# Mutating a minibinder against an archaeal 16S rRNA aminocarboxypropyltransferase

Target sequence: MELHVRYEGDDDPTKCTARKLARFDLTELHRTDRAAPRGVILNPHADQALSPADAPRAEDRGLVALDCSWESAERAMFTLGGIHRALPFLVAGNPVNFGRPMELTTVEALAAALCIFGQDAYAEEILSKFTWGHTFLELNEEPLRRYAECEDSAEVVAVQGEYLDRE

Starting binder sequence: MSARDKLLRKAARFQIRFLVDENLGPRAHEFTEADADRMFDIILDRIRRGEELSEEDMAQFNPFGFTNAQLRDLHFSVRRMFED

Computed backbone of the complex, before any changes:
Amino acid sequence: MELHVRYEGDDDPTKCTARKLARFDLTELHRTDRAAPRGVILNPHADQALSPADAPRAEDRGLVALDCSWESAERAMFTLGGIHRALPFLVAGNPVNFGRPMELTTVEALAAALCIFGQDAYAEEILSKFTWGHTFLELNEEPLRRYAECEDSAEVVAVQGEYLDRE
Amino acid sequence: MSARDKLLRKAARFQIRFLVDENLGPRAHEFTEADADRMFDIILDRIRRGEELSEEDMAQFNPFGFTNAQLRDLHFSVRRMFED
């Protein structure tokens, strides 16, 4: 499965996980929408949750994460081809947003999708480039396993509902 | 306890363990799981009351190498986890 990042900014390269992955030849960076493959696009604005049903498209056409502003991700719904999917509820393992819901780095977003696609060894490989990377998988072991057992987006949404319930 | 609460408590406990490893290195085993449970319970109680950690709260953990700054940062971090 090819990993890609639609990458917008160079302003803070030391904190960008996408650039580190590209240095290790684990992802390809794209600075324009046209250059990015029309695969599965990880976009928080998408109306449909990522599920195992998306794995064939990602395998055939690539998995693309967005490393851009919130506004640029919203515009990408209209300007970047492919099928757009939102990750289900997960918590961050990176040191900046540790434990915070849905504040994932680019490498965490790619690793989560790989886990949901049953590509756990590949998720471990990309996360291994970060000292905190294994923590993301340990924290989210249960929700990621349950999402990966789903057949489609509707089942993923039902599972994530247990993690959104705030008694 | 909700599935969400279990997940967030797990994240908070990982953050505590990370600091223990940094502070104590080879002596990290001296900070037991019971110590971690007690630390987390104190922090969560203060968060529920809208309070900061007191000097007495922090003094219990200084022997394990925690600075007051680390403890205040941990309190803030855990509070942020549960507010969302």

The site on this archaeal 16S rRNA aminocarboxypropyltransferase combines loop residues, including F89, V91 and V96 to R100, with helical residues such as T135, E138, L139, E162 and Y163. The binder meets it with helix 1, the end of helix 4 and a short tail. Binder positions run to 84, and every higher number belongs to the target.

All structures and binding effects here are computed, not measured. Each variant is compared with the reference, the best design up to that point.

## Helix 1 and the N-terminus

Binder A11, in helix 1, rests against target L139. Would you rate A11L as positive, negative or null for predicted affinity?

Negative, most likely. The model cannot place this variant on the target with confidence, so its contacts are unknown. Leucine may be too large for the space. The starting design remains the reference.

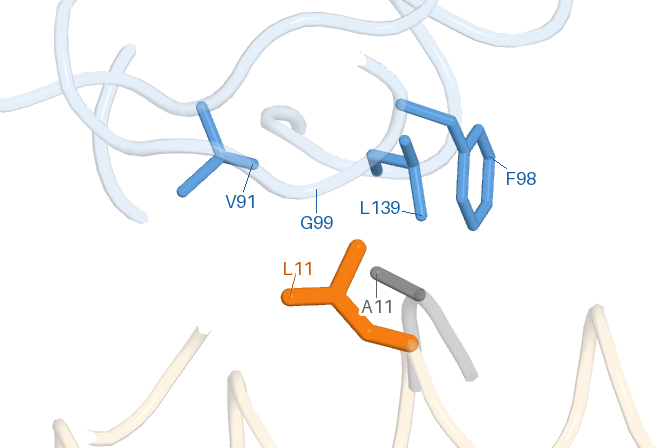
A11L with target V91, F98, G99 and L139; in the close-ups, the old side chain is gray, the new one orange and target residues blue. Here and below, any dashes link polar atoms that lie close in one sampled model; a bond that most other predictions lack is treated as absent in the text.

Binder S2, just before helix 1, only grazes target D165. Briefly, what does S2W do to binding?

It is predicted to impair it. Again no reliable bound arrangement emerges, which leaves the cause open, though a bulky aromatic ring seems a poor partner for an acidic loop. S2 stays.

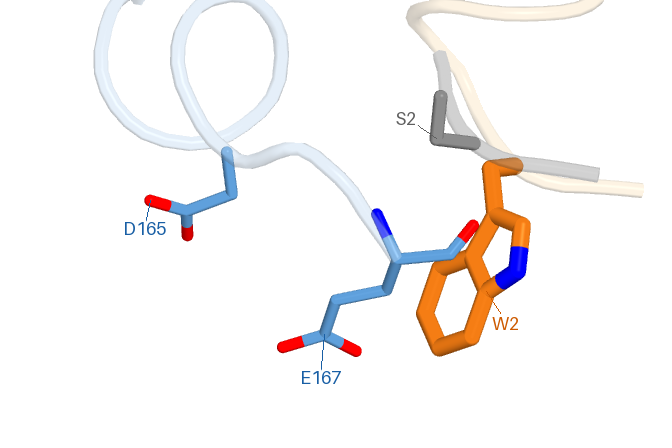
S2W with target D165 and E167.

## Helix 4 and the target loop around F98

Binder S77, in helix 4, lightly brushes target F98. If S77K were the only difference from the reference, would binding remain the same?

No, it is predicted to increase. K77 makes no lasting contact with the target, but binder F18 now lies against F98. The benefit may be indirect, since lysine favors a helix more than serine does. S77K is carried forward.

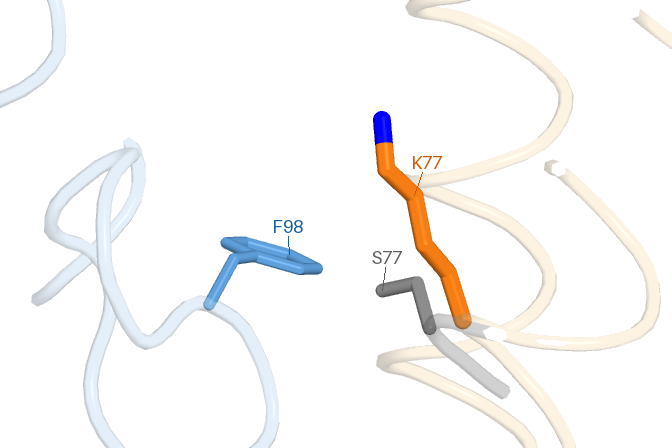
S77K with target F98.

Binder M81, near the end of helix 4, sits against target F98 and G99. Is M81I expected to enhance or reduce affinity?

It is expected to enhance it. I81 keeps the contact with G99, and the backbone of binder E83 gains a hydrogen bond to target R100. The shorter, stiffer side chain may let the tail settle closer to the loop. The reference now carries S77K+M81I.

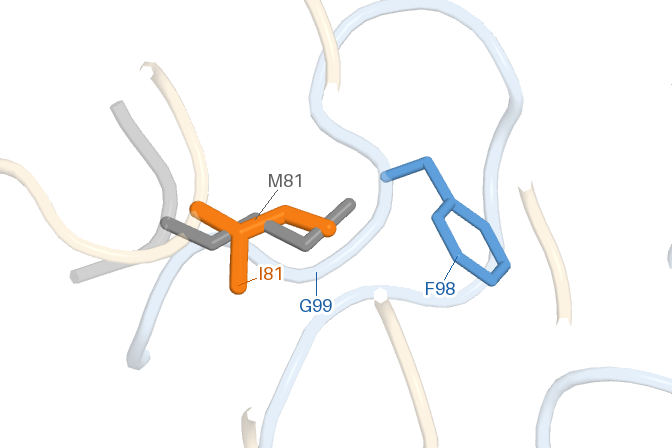
M81I with target F98 and G99.

## Along the binding face of helix 1

In this reference, binder A11 still rests on target L139. How does A11L fare in the new background?

It probably underperforms the reference by a wide margin. L11 reaches F98 and G99 as well as L139, but binder R4 leaves F89, L7 leaves L139, and R80 loses its backbone hydrogen bond to R100. The extra bulk seems to wedge the surfaces apart, so A11 is kept.

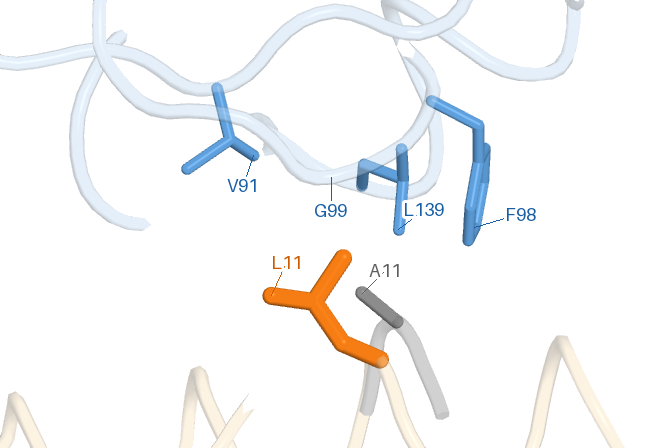
A11L in the S77K+M81I background, with target V91, F98, G99 and L139.

A11W puts tryptophan in place of the same alanine beside target L139. Is that positive, negative or null for predicted affinity?

Strongly negative, most likely. W11 touches V91 and L139 and hydrogen-bonds to the backbone of A92, while the binder shifts position. New contacts form with target L164, P95 and P101, but binder R4 loses F89 and its hydrogen bond to Y163, and L7 loses L139. As with leucine, there appears to be too little room, and alanine stays.

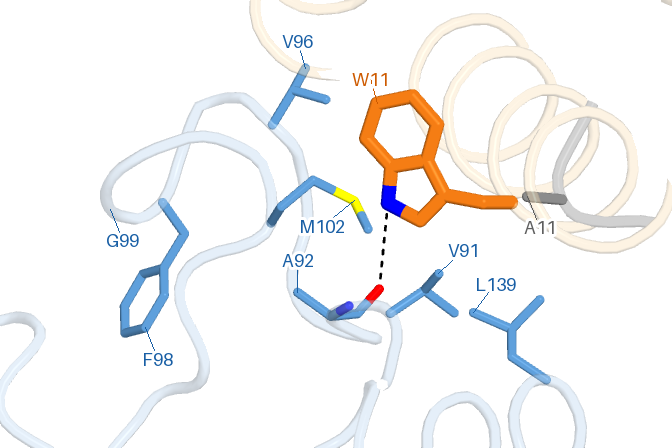
A11W with nearby target residues including V91, A92, F98 and L139.

Binder R4, early in helix 1, lies against target F89, Y163 and R166 and hydrogen-bonds to the Y163 backbone, although R166 shares its positive charge. In short, what does R4F do to binding?

It impairs predicted binding severely. F4 touches the same residues and removes the like-charge pairing, but it cannot make the hydrogen bond. That bond plausibly matters more than the repulsion, so R4 is retained.

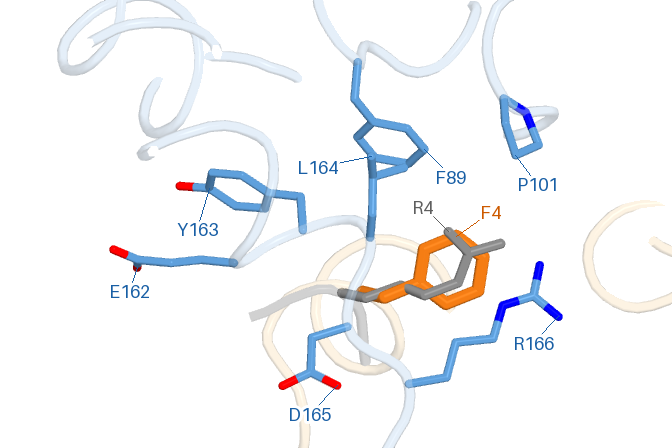
R4F with nearby target residues including F89, Y163 and R166.

Binder Q15, further along helix 1, leans on target F98. With Q15F as the only change, would binding stay the same?

No, it is expected to decrease. F15 still touches F98, but binder F18 moves off that ring and onto P95. The added aromatic group may compete with its neighbor for the same surface. Q15 stays.

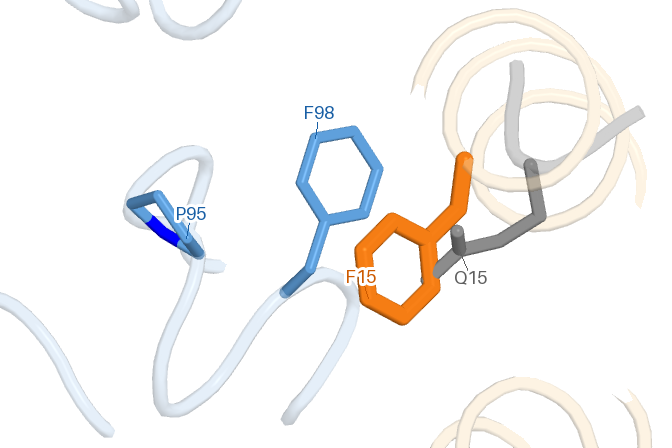
Q15F with target P95 and F98.

Binder K10, in helix 1, lies along target L139 and hydrogen-bonds to the backbone of E138. Should K10G raise or lower affinity?

It is expected to lower it greatly. G10 hardly reaches L139, the hydrogen bond disappears, and binder L7 also comes off L139. Lysine seems to supply both a nonpolar stem and a bonding tip; glycine has neither and may also loosen the helix. K10 is kept.

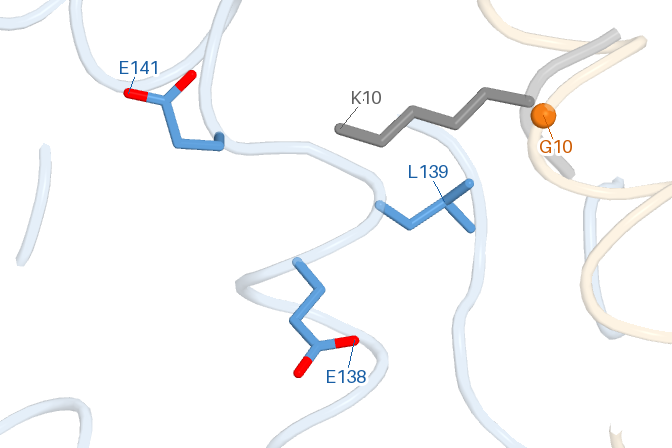
K10G with target E138, L139 and E141.

## The two helices and their neighbors on the target

Binder R80, in helix 4, hydrogen-bonds to target N97 and the V96 backbone. It also rests against the like-charged R100, to which its own backbone makes a hydrogen bond. How does R80A compare with the reference?

It probably underperforms. A80 makes only glancing contact with R100, those hydrogen bonds are gone, and binder E83 loses its bond to R100 too. Here again, a hydrogen-bonding arginine appears to be worth the nearby positive charge. R80 remains.

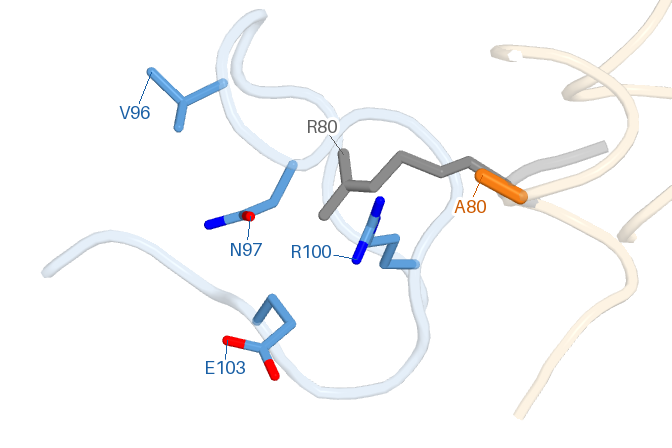
R80A with target V96, N97, R100 and E103.

Binder D5, in helix 1, has no persistent contact with the target. How would you rate D5N for predicted affinity?

Null, most likely. N5 makes no stable contact either, which suggests that the negative charge here contributes little. The reference is unchanged.

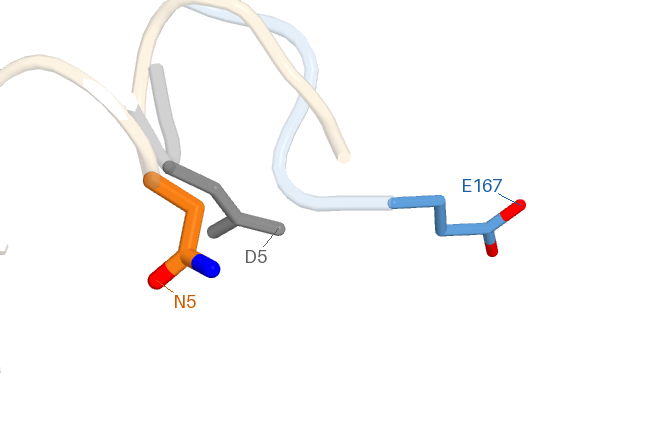
D5N with target E167.

Binder K10 links to the target through L139 and the E138 backbone. Briefly, how does K10W affect binding?

It is predicted to impair it sharply. W10 touches L139 but makes no hydrogen bond to E138, and binder L7 and A11 both lose L139. Glycine and tryptophan thus share the loss of the bond and of the L7 contact, suggesting that bulk cannot replace lysine's chemistry. K10 stays.

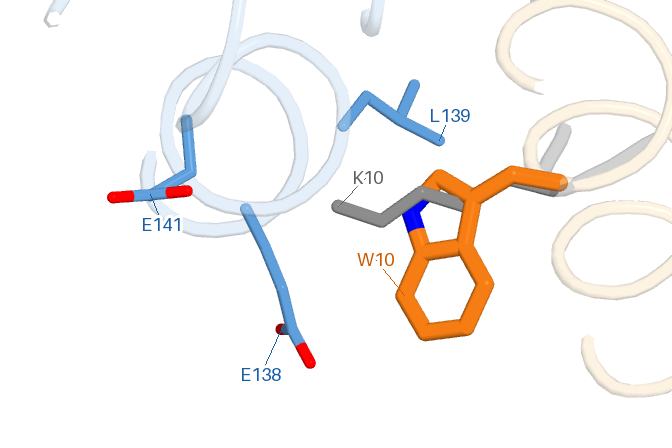
K10W with target E138, L139 and E141.

Binder A3, at the start of helix 1, sits against target E162 and Y163. Would A3F alone leave binding as it is?

No, predicted binding falls steeply. F3 keeps those contacts and extends to E142 and R146, so lost contacts do not explain the result. One possibility is that the large nonpolar ring sits poorly among charged side chains. A3 is retained.

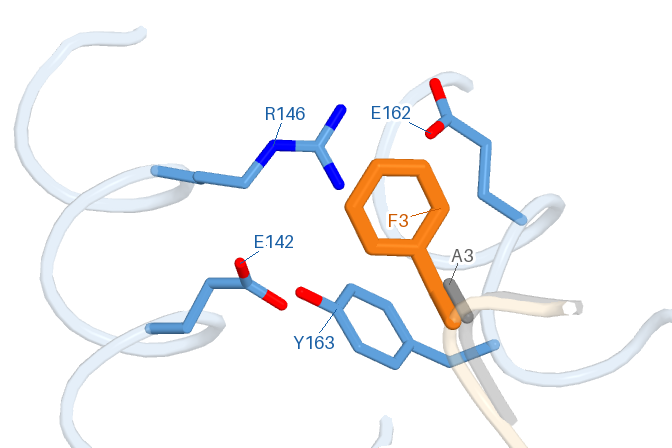
A3F with target E142, R146, E162 and Y163.

Binder F14, in helix 1, contacts target F98 and T135 in the current reference. Is F14M expected to be affinity-enhancing or affinity-reducing?

It is expected to be enhancing. M14 touches F98 and T135 and also reaches E138 and L139, while binder F18 gains T135. A flexible, unbranched side chain may follow this surface better than a rigid ring. The reference becomes S77K+M81I+F14M.

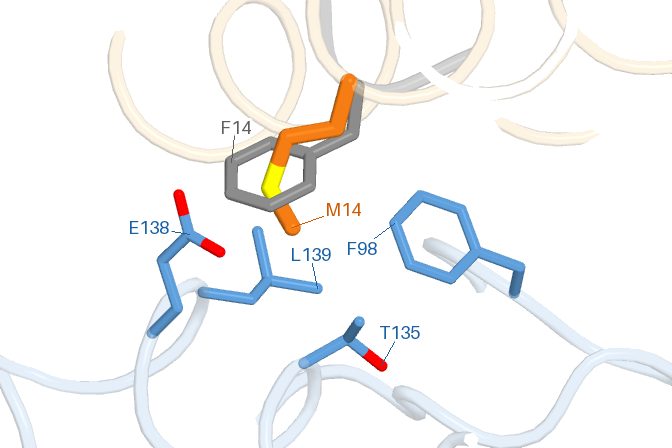
F14M with target F98, T135, E138 and L139.

## The tail and the edges of the site

Binder D84, at the C-terminus, pairs with target R100 in the starting design but forms a salt bridge with R166 in this reference. How does D84V measure up?

It probably falls short of the reference. V84 finds no regular partner on the target, and losing the salt bridge is the likely cost. D84 stays.

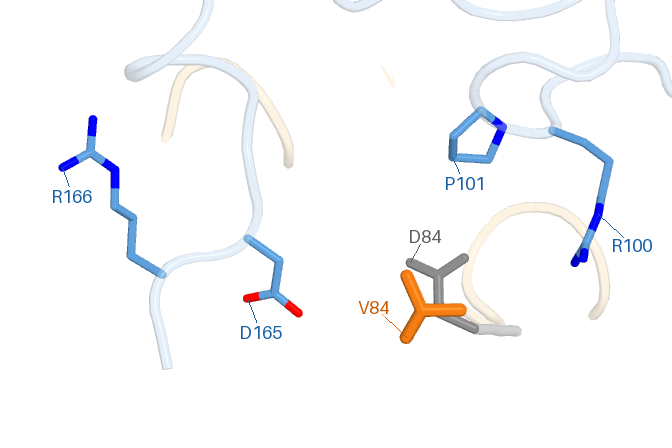
D84V with target R100, P101, D165 and R166.

Binder D5 still makes no sustained contact with the target. Is D5S positive, negative or null for predicted affinity?

Null, most likely. Serine, like asparagine, does not engage the target, so this position seems to tolerate small polar residues with or without charge. The reference keeps D5.

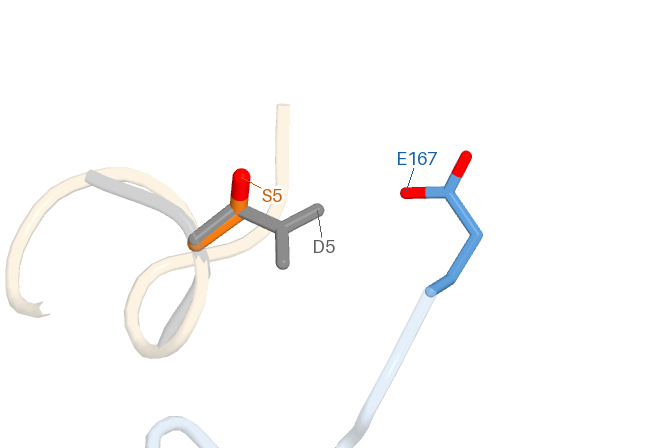
D5S with target E167.

Binder Q70, in helix 4, lies away from the target. In brief, what does Q70D do to binding?

It has essentially no predicted effect. D70 is also out of reach. Binder I81, which touches target F98 in this reference, loses that contact without an evident penalty. The mutation is not carried forward.

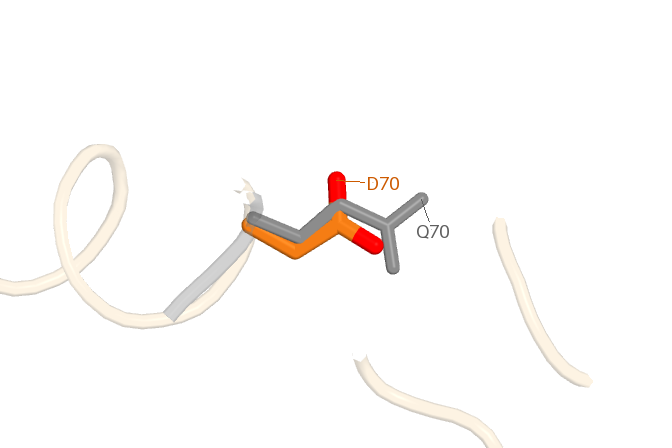
Q70D, with no target residue close enough to be drawn.

Binder F18, in helix 1, covers target F98 and T135. If F18E were the only difference, would binding hold steady?

No, it is predicted to decrease. E18 makes no durable contact, and binder M14 loses T135. A charged carboxylate is probably a poor substitute for a ring on this largely nonpolar patch. F18 is kept.

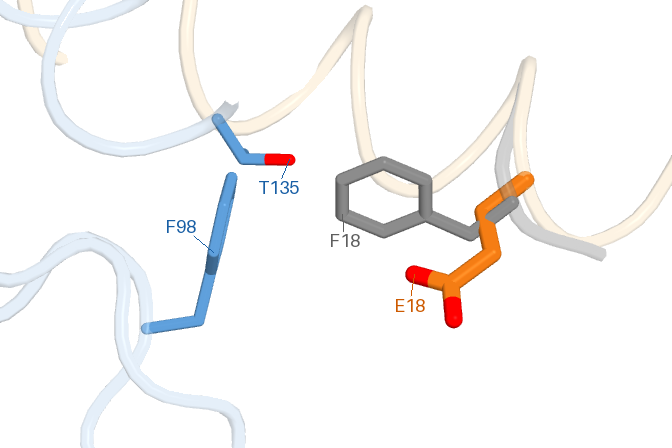
F18E with target F98 and T135.

## What this target asks of a binder

The best design carries F14M+S77K+M81I. Its interface is modelled with confidence, and it is predicted to bind far better than the starting design.

Final binder sequence: MSARDKLLRKAARMQIRFLVDENLGPRAHEFTEADADRMFDIILDRIRRGEELSEEDMAQFNPFGFTNAQLRDLHFKVRRIFED

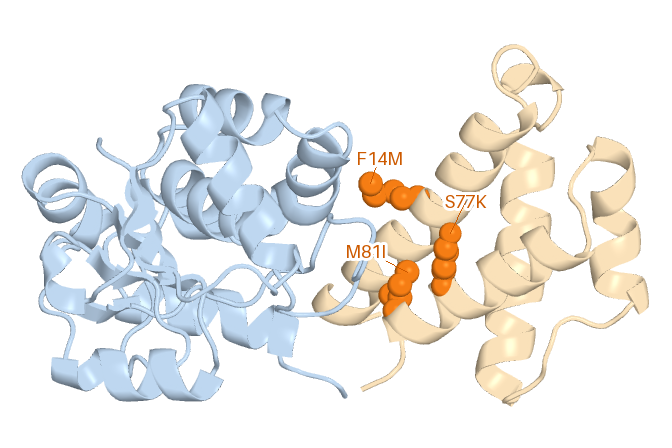
The whole final complex, with the target pale blue, the binder pale orange and the side chains that differ from the start shown as orange spheres.

The predictions favor close nonpolar packing around target F98 and L139, built from binder L7, a small A11, a flexible M14 and an aromatic F18. Beside F98, glutamine is preferred to phenylalanine at position 15, and isoleucine to methionine at 81. Lysine at 77 seems to help indirectly.

Around this core, they favor long side chains that hydrogen-bond to the target backbone: binder R4 to Y163, K10 to E138 and R80 to V96, with R80 also bonding to N97. An acidic residue at 84 suits target R166. Binder R17 forms a salt bridge with E138 in the final model, though no variant tests it. Positions 5 and 70 tolerate the polar substitutions tried.

The predictions argue against added bulk at positions 2, 3 and 11, an acidic residue at 18, and giving up the hydrogen bonds at 4, 10 and 80, even where doing so removes a like-charge pairing. Touching more of this target is not enough: the favored side chains fit while leaving their neighbors' contacts in place.